User: What surface does this nanobody cover on its target, a YolD-like protein from Jeotgalibacillus?

Target: MNKDRGTIKWTSMMLPEHVKMLKDFYEEMEQETKPELDEQMFDMIFLGIQEALEFRQKVDLKIFEHNRRDSVKGIITLVNYQQRYLLMTTSDHMKKTIPFDQVIGLEVV

Starting nanobody: EVQLVESGGGTVQPGGSLRLSCEVSGTNFSIDAMGWDRQAPGKQRELVATIYVDGSTDYADSVKGRFAISRDKDKNTVYLEMNNLKPEDTAVYYCDVTLVYEDSPTPEHSWGQGTQVTVSS

Structure prediction before any mutation:
Amino acid sequence: MNKDRGTIKWTSMMLPEHVKMLKDFYEEMEQETKPELDEQMFDMIFLGIQEALEFRQKVDLKIFEHNRRDSVKGIITLVNYQQRYLLMTTSDHMKKTIPFDQVIGLEVV
Amino acid sequence: EVQLVESGGGTVQPGGSLRLSCEVSGTNFSIDAMGWDRQAPGKQRELVATIYVDGSTDYADSVKGRFAISRDKDKNTVYLEMNNLKPEDTAVYYCDVTLVYEDSPTPEHSWGQGTQVTVSS
């Protein structure tokens, strides 16, 4: 009776209340200020990043850069926790580095 | 400063083989990704193959099964074995590296000057 421990439990944290929290967060981003990510939201985003890396999932990574919200579509190919960045191969076949500090969301495409 | 030395390009007949190499020299960095891009006349630059610090590799669909990327851990050198070459592989091939410096939190992308590969029909 421990099927919910570990990965399944963490994945289920993407239930509707977490989706709503992310939706409210996106609305705040449209105000041209950098949204505050609490620890729980940050952890959920990076759990999704780890899954996307492991399975080479195509994602739409939401970032905040130069006082603007943007997105980067592609496949995450490396995550460097020591240097705090991730590497993507974008859908237009370019390599792009993204500092962790810019990451504000993730959607699997 | 970082120096990238590319070699192995040239002219070959269709079906032939070439081996490209790129040696990365310099101090105070580590390498998270090494690989090759190419650009044919009139086309956009495209990724060909990448090898990552964890040993994983990615290839463009157009070269899978024909090209093999590898690295020499001792020399910071990346190789691209190109087999069964086709006229469509004609391009300038650029060494492409992602560098991490100990004193900088921002990784740096660096490209070589390029080496010409010509597959004459």

Reply: It covers mostly beta strands, from the target's Thr77 to Pro99, plus Arg56 in a loop. Numbering runs sequentially along each chain, with no antibody scheme. All structures and outcomes here are computed predictions, untested by experiment.

User: In the binder's CDR3, Pro107 rests against the target's Tyr85 and Thr97, and His109 against Thr97. With Pro107Gly and His109Gln, does the hold change?

Reply: Yes, it is predicted to hold better, and this variant becomes the running best. Gly107 makes a backbone hydrogen bond to the target's Thr97, and Gln109 lies against its Lys95. The binder's Thr98 gains contact with the target's Tyr85, while its Val53 leaves the target's Leu78. Removing proline's ring may let the backbone settle against the strand, but neither mutation can be credited alone.

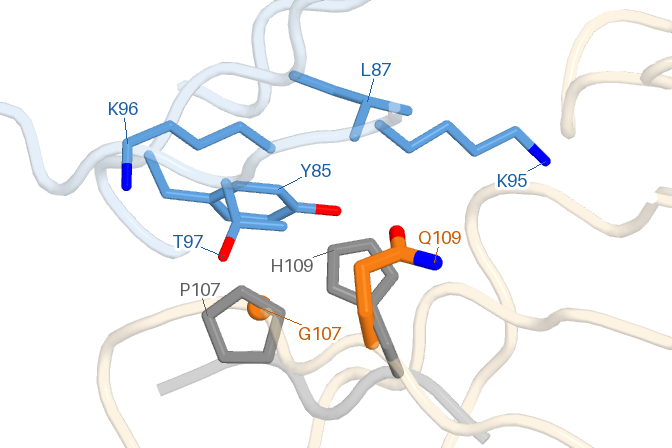
Pro107Gly and His109Gln near the target's Tyr85, Lys95 and Thr97, with old side chains gray, new ones orange and target residues blue. In every panel, a dashed line is a polar contact in that particular model; only those that persist from model to model count as bonds in the text.

User: Asp32 in CDR1 touches the target's Leu78 and hydrogen-bonds to its Asn80 and Tyr85. Would you expect Asp32Asn to bind less well than the running best?

Reply: Yes, much weaker binding is expected, with no reliable placement on the target. Asparagine has a similar shape but loses the charge and trades an acceptor oxygen for a donor group, so those bonds probably need the carboxylate.

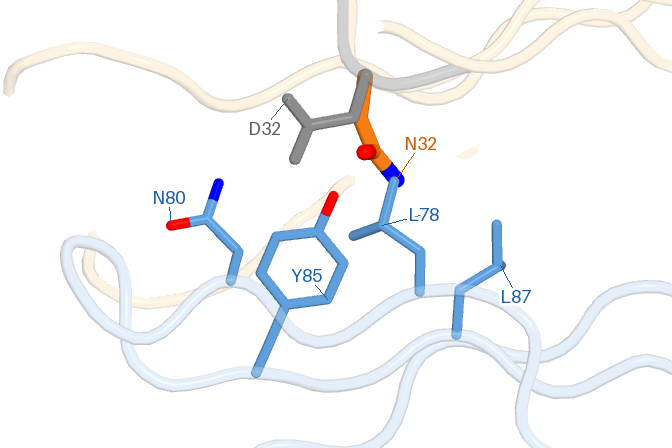
Asp32Asn laid onto the earlier pose, near the target's Leu78, Asn80 and Tyr85.

User: Tyr101 in CDR3 just grazes the target's Gln83. Does Tyr101Phe gain or lose affinity?

Reply: Neither; predicted affinity is about the same, and the running best stays. Phe101 makes no lasting contact, and the binder's Tyr52 loses a touch on the target's Leu78. The hydroxyl at 101 seems to contribute little.

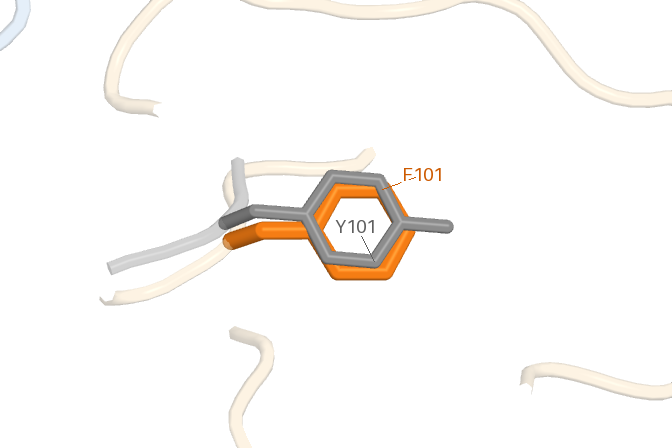
Tyr101Phe, with no target residue near enough to draw.

User: Thr106 in CDR3 sits against the target's Pro99. If we swap in Thr106Asn, does the binder hold differently?

Reply: Yes, the modelled hold is better, making this the running best. Asn106 keeps the Pro99 contact, and the binder's framework Leu47 gains a backbone-to-backbone hydrogen bond with the target's His93. The binder may seat itself a little differently, though the local contact doesn't explain the gain.

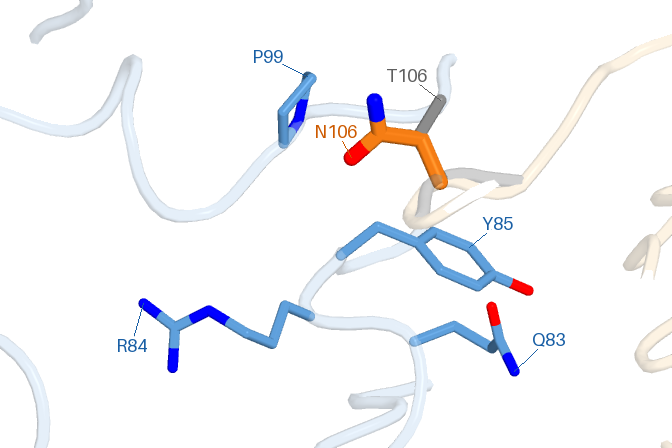
Thr106Asn beside the target's Tyr85 and Pro99.

User: In the running best, Thr50 of CDR2 touches and hydrogen-bonds to the target's Lys95. Should we anticipate weaker binding from Thr50Asp?

Reply: Yes, far weaker binding is predicted. Asp50 forms a salt bridge with Lys95, but the binder's Leu47 loses contact with the target's Thr89, Met94 and Lys95. The binder's Asp96 already pairs with that lysine, so another acid may cost more to bury than it repays.

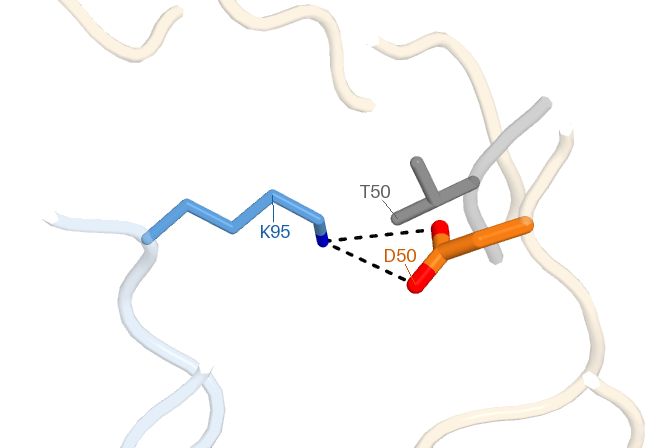
Thr50Asp beside the target's Lys95.

User: In CDR3, Asp96 lies against and salt-bridges the target's Lys95, and Asn106 touches its Pro99. Tell me whether Asp96Ile with Asn106Phe gains or loses affinity.

Reply: It loses a great deal of predicted affinity, and no convincing complex emerges. Isoleucine cannot balance the lysine's charge, a plausible cause, though the bulky phenylalanine could also contribute.

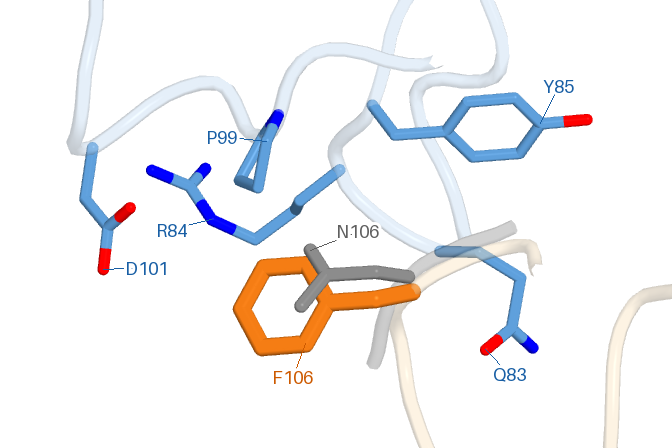
Asn106Phe laid onto the earlier pose, near the target's Tyr85 and Pro99.

User: Gly35 in CDR1 only brushes the target's Lys95. Does Gly35Trp change the hold?

Reply: Yes, the predicted hold is far weaker, with no dependable binding position. Glycine probably leaves room for the lysine, which a large side chain would crowd.

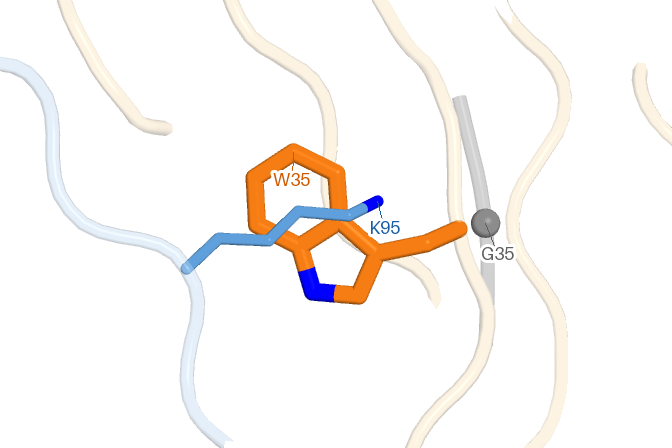
Gly35Trp laid onto the earlier pose, beside the target's Lys95.

User: Asp58 in CDR2 forms a salt bridge with the target's Arg56. Would you expect Asp58Leu to bind less well?

Reply: Yes, it is expected to bind much less well. Leu58 only skims the target's Thr77 and Thr89. In the binder's framework, Arg45 loses the target's Met94, and Leu47 loses packing against its Thr89 and His93. The salt bridge may anchor this side of the interface.

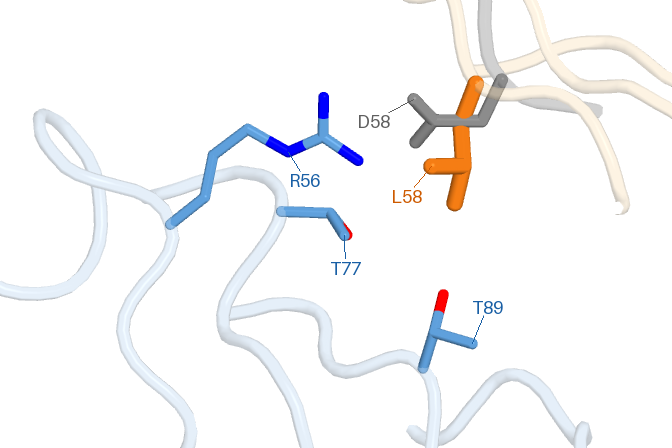
Asp58Leu near the target's Arg56, Thr77 and Thr89.

User: Tyr52 in CDR2 hydrogen-bonds to the target's Thr77 and presses against Thr77 and Leu87. Does Tyr52Ala, with Asp58Glu at the Arg56 salt bridge, gain or lose affinity?

Reply: Computed affinity drops sharply, and the binder has no clear placement. Alanine removes both ring and hydroxyl, while glutamate keeps the charge but lengthens its reach. Either could be responsible.

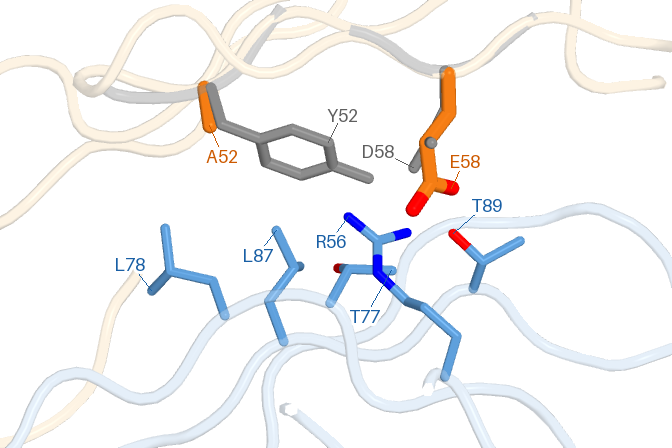
Tyr52Ala and Asp58Glu laid onto the earlier pose, near the target's Arg56, Thr77 and Leu87.

User: Back at the binder's Thr50, which hydrogen-bonds to the target's Lys95, does Thr50Glu alter the hold?

Reply: Yes, the modelled hold is much weaker, with no trustworthy arrangement. Both acids fare badly here, suggesting that the spot suits a small, neutral side chain.

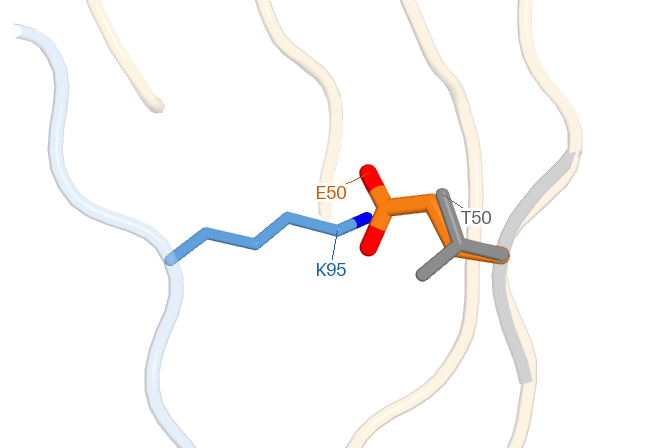
Thr50Glu laid onto the earlier pose, beside the target's Lys95.

User: Gln109 in CDR3 lies against the target's Lys95. Should Gln109Tyr bind less well than the running best?

Reply: Yes, far weaker binding is anticipated, without a credible complex. The starting design accommodates histidine here, so the trouble may be tyrosine's greater size beside the lysine.

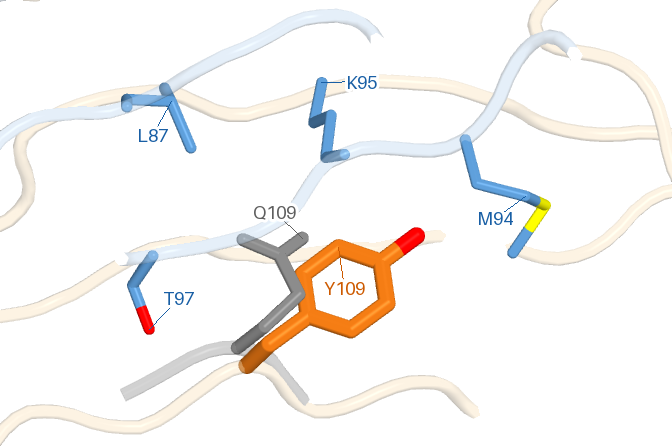
Gln109Tyr laid onto the earlier pose, near the target's Met94, Lys95 and Thr97.

User: The binder's Gly35 is in faint contact with the target's Lys95, and Pro105 in CDR3 with its Gln83. Tell me whether Gly35Glu with Pro105Thr gains or loses affinity.

Reply: The predicted loss is large, and the placement is uncertain. Crowding at 35 would fit the tryptophan result too, but losing proline's stiffness in the loop could also matter.

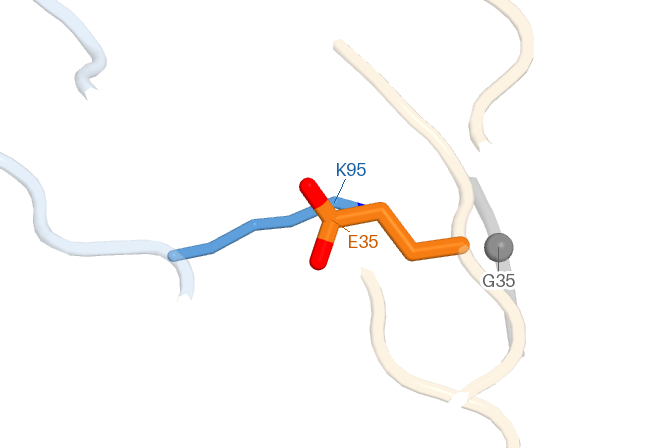
Gly35Glu laid onto the earlier pose, beside the target's Lys95.

User: Suppose we combine Asp58Leu, at the salt bridge to the target's Arg56, with Pro105Gly, where proline grazes its Gln83. Does the hold differ from the running best?

Reply: Yes, it is predicted to be far weaker, with no reliable pose. Asp58Leu is very damaging alone, so this says little about Pro105Gly beyond its not rescuing the design.

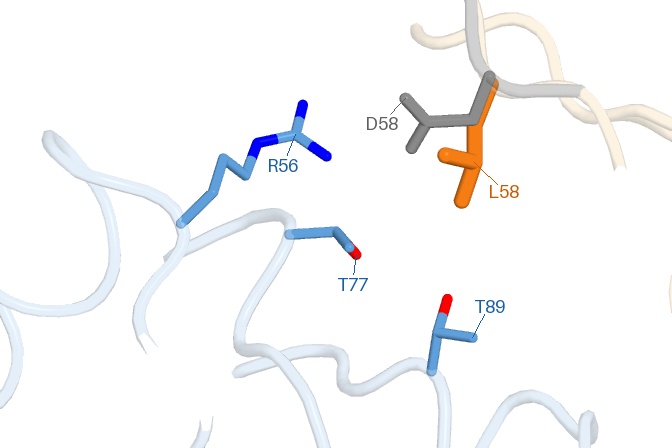
Asp58Leu laid onto the earlier pose, near the target's Arg56, Thr77 and Thr89.

User: The binder's Asp96 pairs with the target's Lys95, and its Tyr101 brushes the target's Gln83. Would you anticipate weaker binding from Asp96Thr with Tyr101Asp?

Reply: Yes, much weaker binding is anticipated, and no clear complex forms in the prediction. Threonine is polar but cannot make the salt bridge. That is the likelier cause, since 101 makes so little contact, although a new charge there is not ruled out.

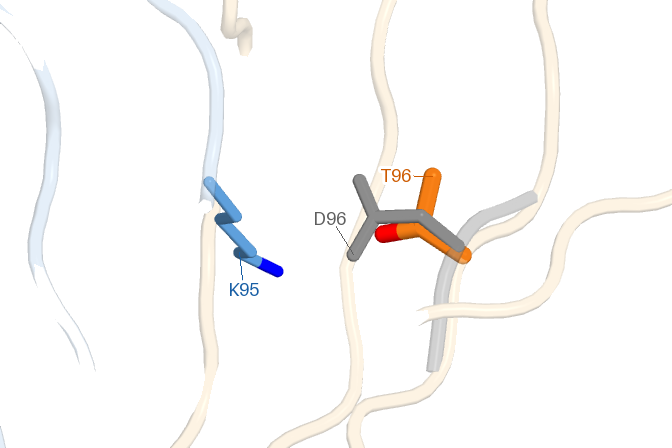
Asp96Thr laid onto the earlier pose, beside the target's Lys95.

User: The binder's Tyr52 meets the target's Thr77 and Leu87, and Val100 in CDR3 sits on its Gln83 and Tyr85. Does Tyr52Trp with Val100Arg gain or lose affinity?

Reply: It loses heavily in predicted affinity, with no convincing placement. Tryptophan is larger and lacks the hydroxyl, while arginine replaces a compact nonpolar contact with a long, charged chain. Their effects cannot be separated.

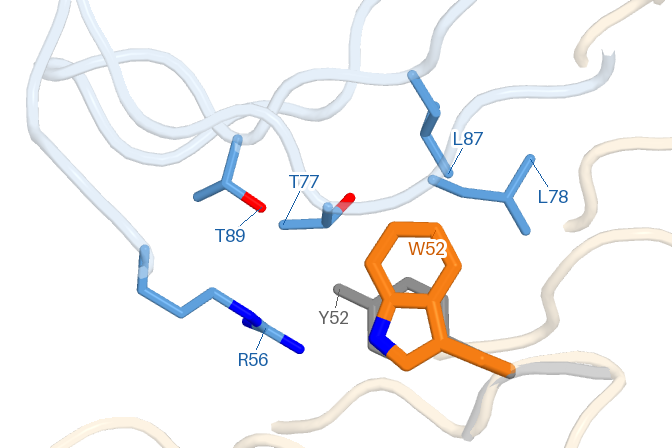
Tyr52Trp laid onto the earlier pose, near the target's Thr77, Leu78 and Leu87.

User: The binder's Tyr52 hydrogen-bonds to the target's Thr77, and its Asp96 pairs with the target's Lys95. Do Tyr52Phe and Asp96Ala together change the hold?

Reply: Yes, the computed hold is far weaker, and the binding position is unresolved. The ring remains, but the groups making the hydrogen bond and salt bridge are gone. Either loss might explain it.

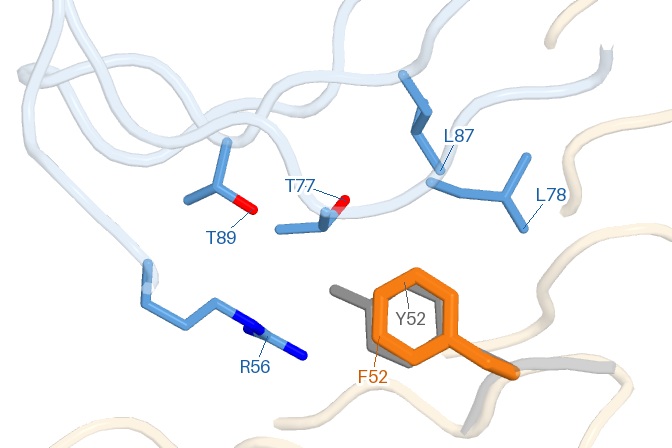
Tyr52Phe laid onto the earlier pose, near the target's Thr77 and Leu87.

User: Which design is best overall?

Reply: The one carrying Thr106Asn, Pro107Gly and His109Gln. It is predicted to bind far better than the start, though its modelled interface is only moderately certain.

Final nanobody: EVQLVESGGGTVQPGGSLRLSCEVSGTNFSIDAMGWDRQAPGKQRELVATIYVDGSTDYADSVKGRFAISRDKDKNTVYLEMNNLKPEDTAVYYCDVTLVYEDSPNGEQSWGQGTQVTVSS

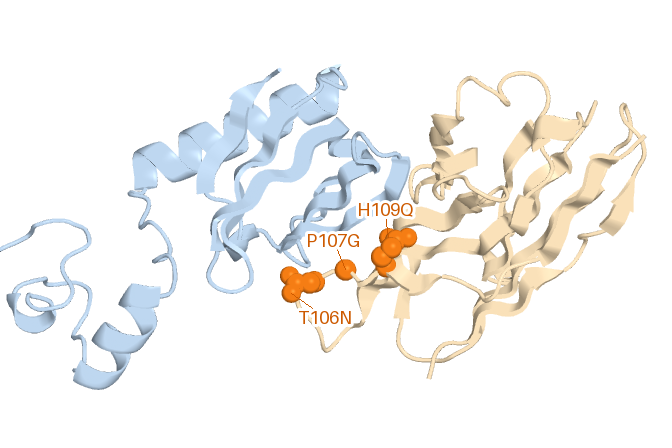
The whole final complex, with the target pale blue, the binder pale orange and side chains that differ from the start as orange spheres.

User: What does this target want from a binder?

Reply: The predictions favor a close fit around the target's Lys95: aspartate at binder position 96 for the charge, a small neutral hydrogen-bonding threonine at 50, glycine at 35 for room, and glutamine at 109. Alongside, the framework's Leu47 covers the target's Thr89 and His93 through Lys95.

They also favor aspartate at binder position 32, facing the target's Asn80 and Tyr85, and at 58, facing its Arg56. Tyrosine at 52 suits the target's Thr77 and Leu87, and compact valine at 100 suits its Tyr85, though the binder's 52, 96 and 100 change only in paired mutations. In CDR3, the favored design has asparagine at 106 by the target's Pro99 and glycine at 107 bonding to its Thr97, while 101 tolerates phenylalanine.

The predictions argue against neutralizing the binder's interface aspartates, putting an acid at 50, or placing large aromatics at 35 or 109.